Designing a minibinder against MraZ

The target is the transcriptional regulator MraZ from unclassified Verrucomicrobiota.

Target sequence: MATRSPNILHGEHRHTLDEKNRLIVPLSLRAKEARELIVVRHPNAYLSVFTPEQFDKLYQSLVEKNKEAKERRSFVFMMNHVARTVPIDTQGRMSLAQAEVEHVGPGREVVFTRGSELSLFEIWNVSRHSAATQNEHDRFRVTLETEGV

Starting binder sequence: EFFKELSEEEARELGLSIEELARARARFSAEEFGLDESTARAYYENRISAEEYRFLLAFHLGLSLEELRRRFYEYVRRLR

The predicted pose of the binder on its target:
Amino acid sequence: MATRSPNILHGEHRHTLDEKNRLIVPLSLRAKEARELIVVRHPNAYLSVFTPEQFDKLYQSLVEKNKEAKERRSFVFMMNHVARTVPIDTQGRMSLAQAEVEHVGPGREVVFTRGSELSLFEIWNVSRHSAATQNEHDRFRVTLETEGV
Amino acid sequence: EFFKELSEEEARELGLSIEELARARARFSAEEFGLDESTARAYYENRISAEEYRFLLAFHLGLSLEELRRRFYEYVRRLR
């Protein structure tokens, strides 16, 4: 099982959505030749981004695990609904759909973090990311204070 | 619609209101991903249907729908 802290940062990439909801994808987070990525909304209010290869492996594995025909059909239908293939343009930008912008939350500033074993990277609202980072820092600081004098 | 019917069935089987079911799923996902519960509970405001949430949870946990259902039902029983 992967670690329970999949959003621990490997580097901060702050960006601002432009007027057309586009973001520049840093080359440090993707293959230089990549022409498209797969975006899936994450239940905890961020976006998970995959290479097509990562997504296909996970998708096929999960389809195979749904042994009942009704459940398999529902799973396939739903994944085709929630996963979106997004081209990377010649300037290295990807466009977020309105539902994805709403999912990340208010404001136009986002943070890219490296992903878990299953995803390539994550896109967070900057305020939510800062709050999550501060909460981990505060828990660590409180632990040291209560143990040390 | 189809996704609403599935949510109503699960709520009935667990003895929860639809609202209680949504909160339980948000809390379950926060615990499984090791994330702050308040972030997961913001999703409780129903920015996405409960069934969409269920499928996204299965996807990100790498579970079949049956496996997710069993783990979630066990989780809910432990809360009671």

All structures and binding effects here are model predictions, and experiments might show something different.

Mutant 1. Problem: The starting binder is the first parent, and its Ala58 just grazes target Leu62. Does Ala58 to Tyr gain or lose predicted affinity? Solution: It loses a great deal, and the parent stays. The mutant cannot be placed reliably on the target, so its contacts are unknown. A large ring may not fit where a methyl group sat.

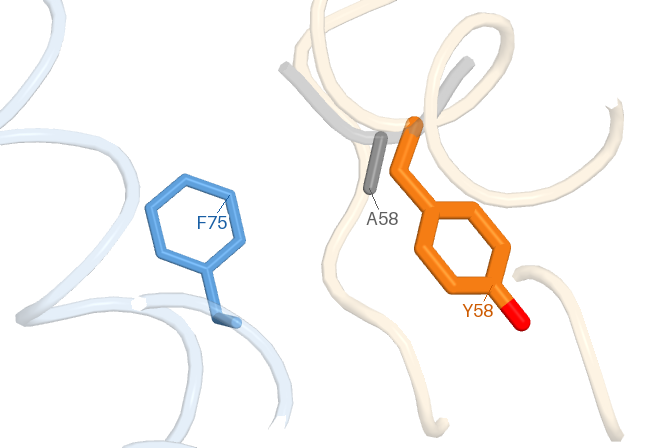
Ala58 to Tyr near target Phe75, with the old side chain gray, the new one orange and the target blue. Only one of the repeated predictions is pictured each time, with dashes for its possible hydrogen bonds; the text follows the consensus of the predictions, so the two can differ.

Mutant 2. Problem: Binder His60, in helix 4, rests against target Val40, His42 and Pro43 and hydrogen-bonds to the backbone of target Arg41. How would you characterise binding after His60 to Thr? Solution: Predicted binding is severely impaired, and the swap is dropped. No dependable bound structure emerges. Threonine can form hydrogen bonds, but is probably too short to reach this backbone or replace the ring's packing.

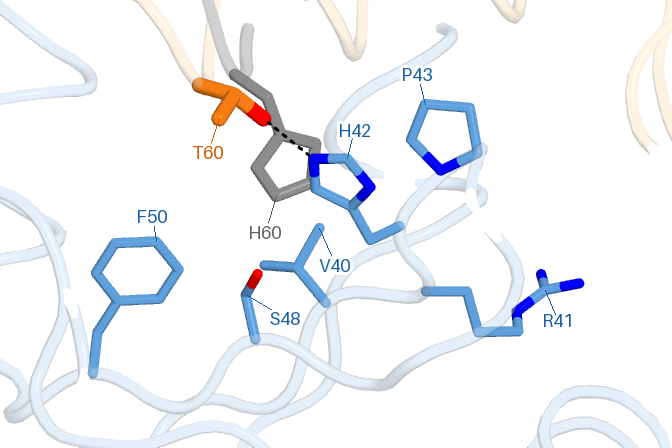
His60 to Thr, with target Val40, Arg41, His42 and Pro43.

Mutant 3. Problem: Binder Phe59, in helix 4, sits among target Val40, Phe50, Phe55, Leu58, Leu62 and Met79. Would Phe59 to Tyr tighten or loosen the grip? Solution: The modelled grip loosens, so the parent stays. The mutant's placement is uncertain. Tyrosine adds only a hydroxyl, which is likely costly to bury in such an oily pocket.

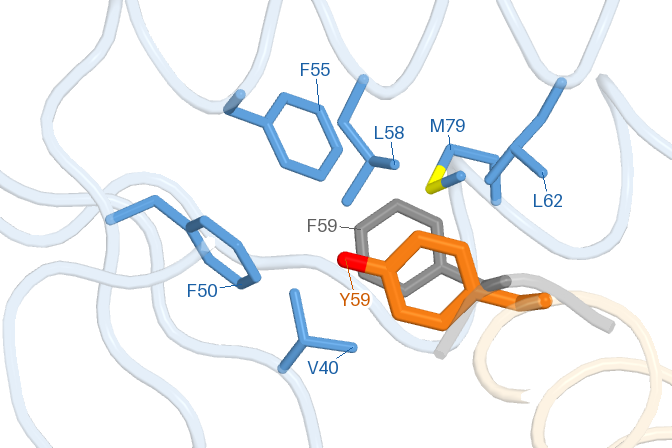
Phe59 to Tyr among target Val40, Phe50, Phe55, Leu58, Leu62 and Met79.

Mutant 4. Problem: Binder Gly34 lies in a loop with no lasting target contact, while Phe59 fills the hydrophobic pocket. Does Gly34 to Ser with Phe59 to Pro gain or lose affinity? Solution: Predicted affinity falls sharply, and neither swap is kept. No clear binding mode appears. Proline removes the ring and may distort helix 4, making it the likelier cause, though the serine is not tested alone.

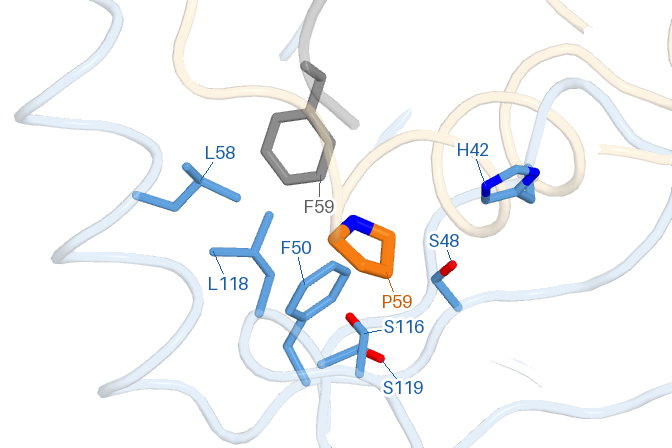
Phe59 to Pro, laid onto the parent's pose, near target His42, Phe50 and Leu58.

Mutant 5. Problem: Binder Glu32, in helix 2, has no regular partner, while Tyr43, in helix 3, lies against target Pro43 and His103. How does binding fare with Glu32 to Leu and Tyr43 to Asp? Solution: Predicted binding is about unchanged, and the parent stays. Binder Leu32 also finds no partner, and Asp43 only brushes target Ala45 and His103. The tyrosine's packing seems dispensable in this parent.

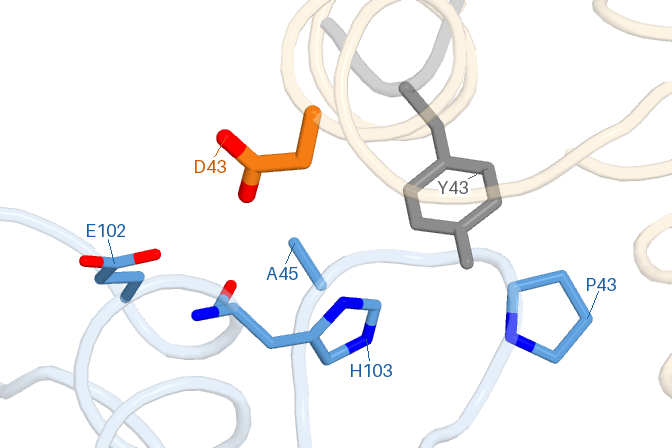
Tyr43 to Asp, with target Pro43, Ala45, Glu102 and His103.

Mutant 6. Problem: Binder Leu56, in helix 4, presses against target Arg41, Pro43 and Val82. Would Leu56 to Ala tighten or loosen the grip? Solution: It is predicted to loosen it, and leucine stays. The modelled complex is too uncertain to show contacts. Alanine suits a helix, so the likely trouble is the gap left by its smaller side chain.

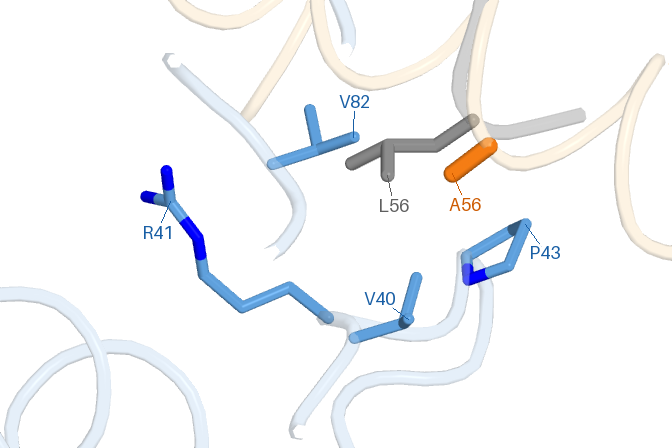
Leu56 to Ala, with target Val40, Arg41, Pro43 and Val82.

Mutant 7. Problem: Binder Phe3, in helix 1, touches target Phe77 and Met78, while binder Glu32 makes no persistent contact. Does Phe3 to Ile with Glu32 to Phe gain or lose affinity? Solution: It loses predicted affinity, and both swaps are dropped. The binder has no convincing position on the target. Isoleucine may cover this patch less well than a flat ring, but the new Phe32 could also contribute.

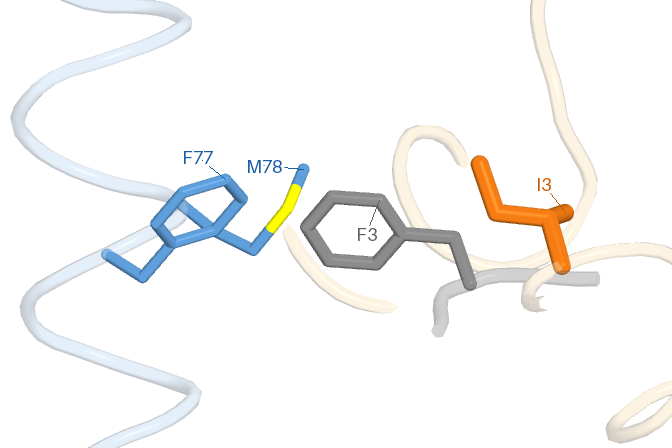
Phe3 to Ile beside target Phe77 and Met78.

Mutant 8. Problem: The binder's own Phe55, in helix 4, leans on target Met78. How would you characterise binding after Phe55 to Val? Solution: Predicted binding improves, and this mutant becomes the parent. Val55 touches target Phe75 and Met79 as well as Met78, and binder Arg47 gains packing against target Glu102. A compact, branched side chain may nestle into this hydrophobic patch more easily than a ring.

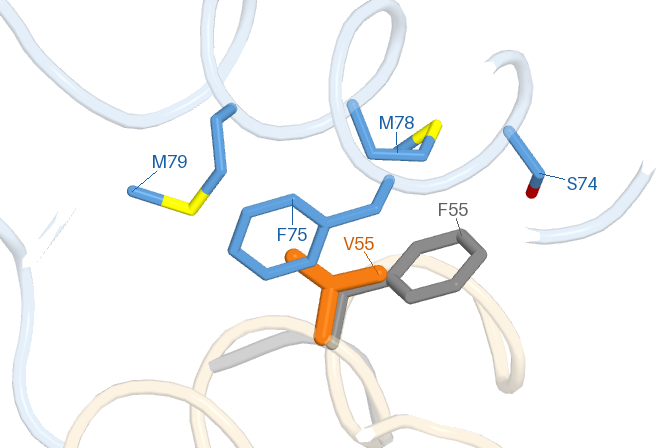
Phe55 to Val, with target Ser74, Phe75, Met78 and Met79.

Mutant 9. Problem: Binder Phe33, in helix 2, contacts target His42 and Asn44, and binder Val55 meets target Phe75, Met78 and Met79. Would Phe33 to Glu with Val55 to Asn tighten or loosen the grip? Solution: The computed grip loosens greatly, and the parent stays. No trustworthy complex results. Both swaps put polar groups where nonpolar ones packed, so either or both could be responsible.

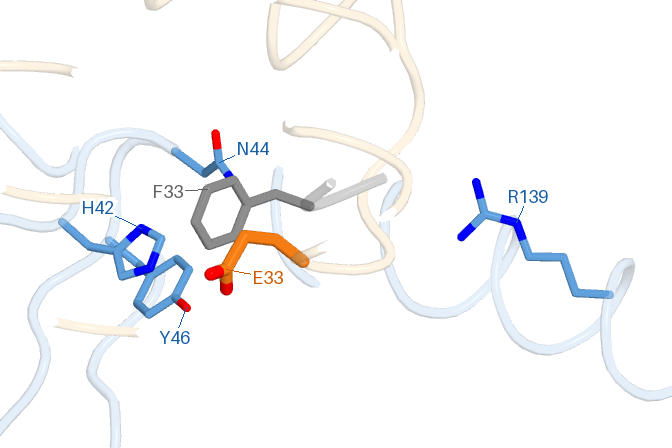
Phe33 to Glu, with target His42, Asn44, Tyr46 and Arg139.

Mutant 10. Problem: Binder Leu35, in a loop, touches target Asn44, and binder Phe59 occupies its pocket. Does Leu35 to Met with Phe59 to Pro gain or lose affinity? Solution: The predicted loss is large, and neither swap is kept. The binder cannot be positioned reliably. Proline at 59 now fares badly alongside two different swaps, which points to it as the main cause and leaves the methionine's effect unknown.

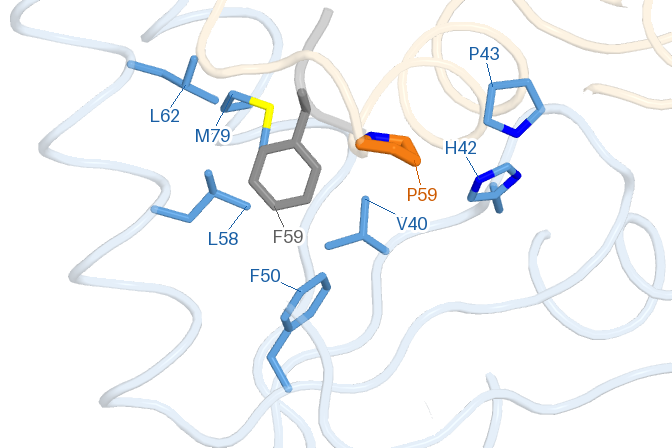
Phe59 to Pro, laid onto the parent's pose, among target Val40, Phe50, Leu58, Leu62 and Met79.

Mutant 11. Problem: Binder Glu66, in helix 5, lies near the similarly charged target Glu71. What does Glu66 to Asp do to binding? Solution: Predicted binding is about unchanged, and the parent stays. Asp66 remains near target Glu71, so any repulsion probably persists. Elsewhere, binder Thr39 gains contact with target Asn44, while binder Phe33 and Arg47 lose their packing against target His42 and Glu102, respectively.

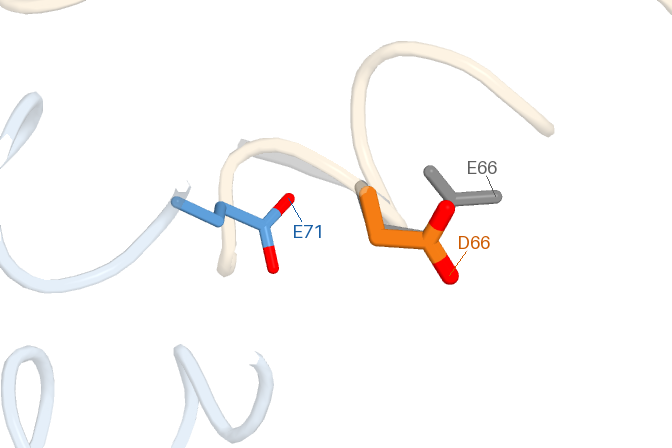
Glu66 to Asp beside target Glu71.

Mutant 12. Problem: Binder Val55 nestles against target Phe75, Met78 and Met79. Would Val55 to Arg tighten or loosen the grip? Solution: The predicted grip is far looser, and valine stays. There is no reliable bound arrangement to inspect. A long, charged side chain likely suits this oily patch poorly, in keeping with the results for phenylalanine and asparagine, which are respectively bulkier and more polar than valine.

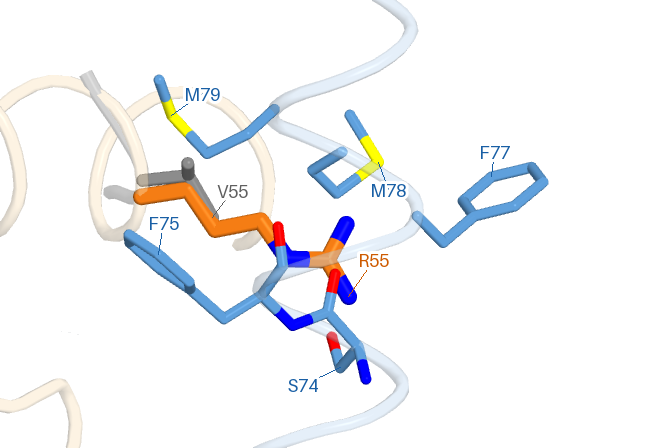
Val55 to Arg, laid onto the parent's pose, near target Phe75, Met78 and Met79.

Mutant 13. Problem: Binder Glu31, in helix 2, has no lasting contact, and the backbone of loop residue Gly62 hydrogen-bonds to target Lys65. Does Glu31 to Ser with Gly62 to Lys gain or lose affinity? Solution: Neither, as predicted affinity is about level, and the parent stays. Binder Ser31 finds no partner, while Lys62 keeps the backbone bond and reaches target Leu58. Binder Arg47 and Glu52 lose packing against target Glu102 and His81, respectively, perhaps offsetting that gain.

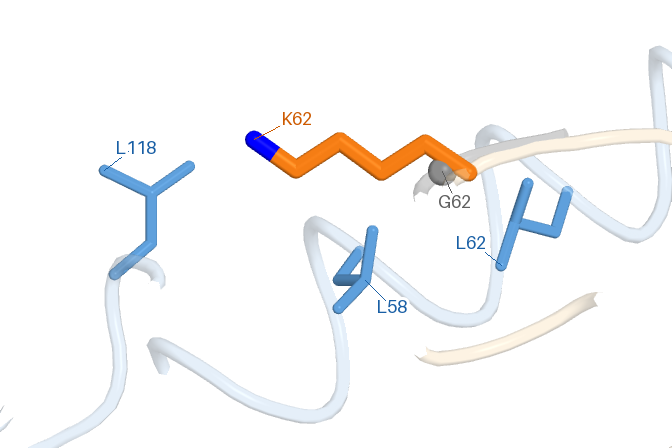
Gly62 to Lys, with target Leu58, Leu62 and Leu118.

Mutant 14. Problem: Binder Leu57, in helix 4, rests on target Pro43. How would you characterise binding after Leu57 to Ile? Solution: Predicted binding improves, and this mutant becomes the parent. Ile57 still touches target Pro43, now joined by binder Leu35. New hydrogen bonds link the binder's Asp36 backbone to target Asn44 and binder Tyr43 to target Arg41. Binder Phe33, Tyr43 and Arg47 lose packing against target His42, Pro43 and Glu102, respectively. The swapped residue's own contact does not explain the gain, though its different branching may help its neighbours settle.

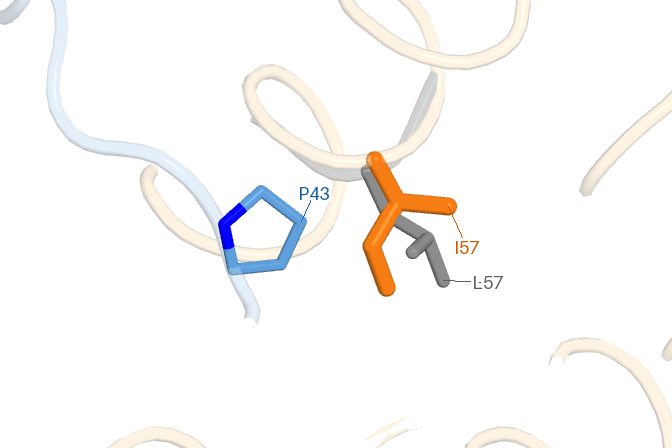
Leu57 to Ile beside target Pro43.

Mutant 15. Problem: Binder Glu66 now lies near target Glu68 and Glu71, with a backbone hydrogen bond to the latter. Would Glu66 to Lys tighten or loosen the grip? Solution: The modelled grip loosens, and the parent stays. Lys66 forms a salt bridge with target Glu68. Binder Phe2 and Phe3 gain contact with target Ser74, as does binder Leu56 with target Pro43. However, binder Tyr43 loses its hydrogen bonds to target Arg41 and His103 and its packing on the latter. The cause is unclear, but these shifts may outweigh the new charge pair.

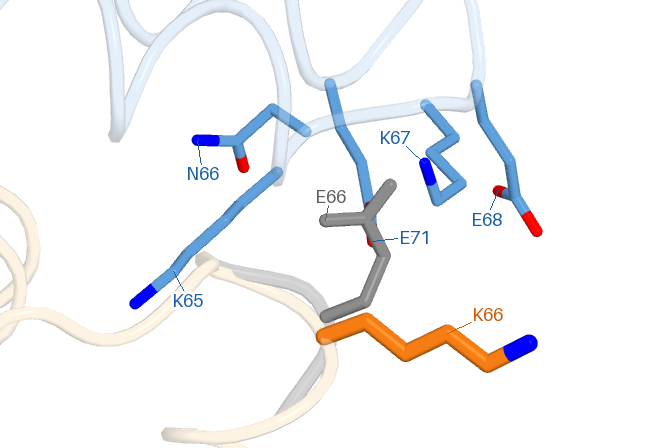
Glu66 to Lys, with target Lys65, Asn66, Lys67, Glu68 and Glu71.

Mutant 16. Problem: In helix 4, binder Glu51 skims target Ser74 and Met78, and binder Leu56 contacts target Arg41 and Val82. Does Glu51 to Phe with Leu56 to Glu gain or lose affinity? Solution: Predicted affinity drops steeply, and both swaps are discarded. No well-defined complex emerges. As with alanine, losing the leucine's packing probably hurts, and a buried charge may be costly even near an arginine. The share due to binder Phe51 is unknown.

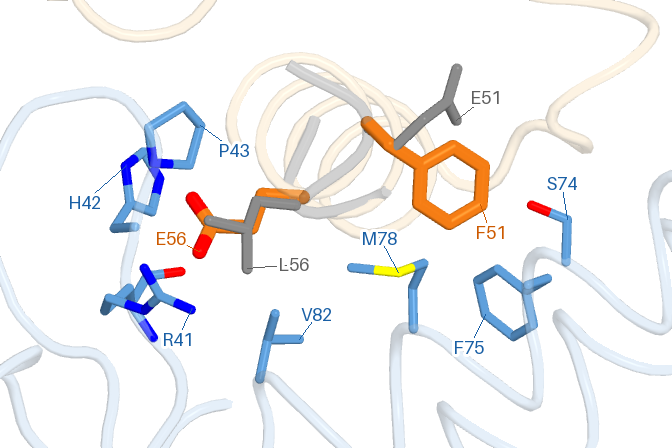
Leu56 to Glu and Glu51 to Phe, laid onto the parent's pose, near target Arg41, Ser74, Met78 and Val82.

Mutant 17. Problem: Binder Arg47, in helix 4, has no stable contact in this parent, and Glu66 sits near target Glu68 and Glu71. How does binding fare with Arg47 to Pro and Glu66 to Met? Solution: Predicted binding improves, and both swaps are kept. Binder Pro47 has no regular partner, while Met66 lies against target Glu68. Binder Glu51 gains a hydrogen bond to target Ser74 and packing against Met78, and binder Leu56 regains target Pro43. Binder Asp36 loses its bond to target Asn44, while binder Tyr43 and Glu52 lose packing against target His103 and Met78, respectively. Neutral methionine may relieve repulsion, and proline may stiffen the early part of helix 4, but neither can be credited alone.

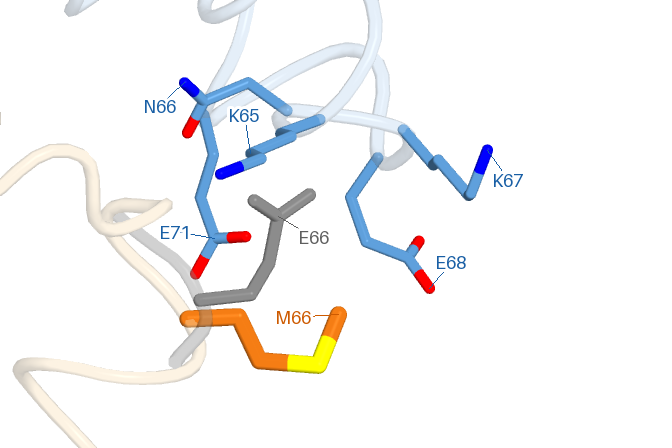
Glu66 to Met, with target Lys65, Asn66, Lys67, Glu68 and Glu71.

Mutant 17 is the best design overall, with far better predicted binding than the start and a confidently modelled interface. It carries Arg47 to Pro, Phe55 to Val, Leu57 to Ile and Glu66 to Met.

Final binder sequence: EFFKELSEEEARELGLSIEELARARARFSAEEFGLDESTARAYYENPISAEEYRVLIAFHLGLSLMELRRRFYEYVRRLR

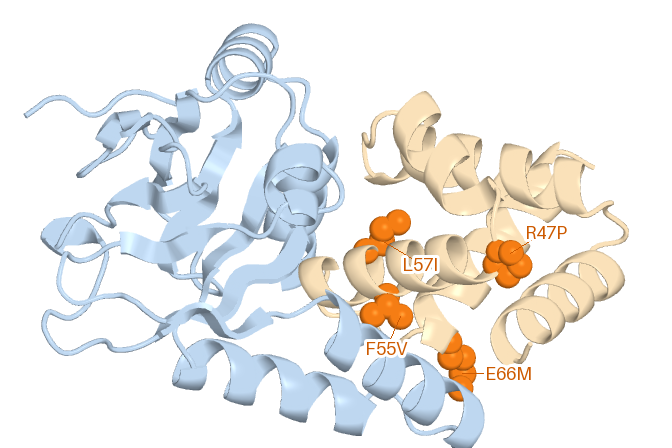
The final complex, with the target pale blue, the binder pale orange and the side chains that differ from the start as orange spheres.

The predictions favor an interface built on binder helix 4. They prefer phenylalanine at 59 in the target's hydrophobic pocket, histidine at 60 to reach the backbone of target Arg41, and leucine at 56 against target Arg41, Pro43 and Val82. Shape matters too: compact valine at 55 suits target Phe75, Met78 and Met79, and isoleucine at 57 is preferred to leucine beside target Pro43. Paired swaps give weaker support for keeping the rings at binder positions 3 and 33, and for neutral methionine at 66 together with proline at 47.

The predictions disfavor a bulky ring at binder position 58, tyrosine or proline at 59, shorter side chains at 56 or 60, and polar or charged ones at 55 or 56. They also disfavor lysine at 66, even though it pairs with an opposite charge on the target.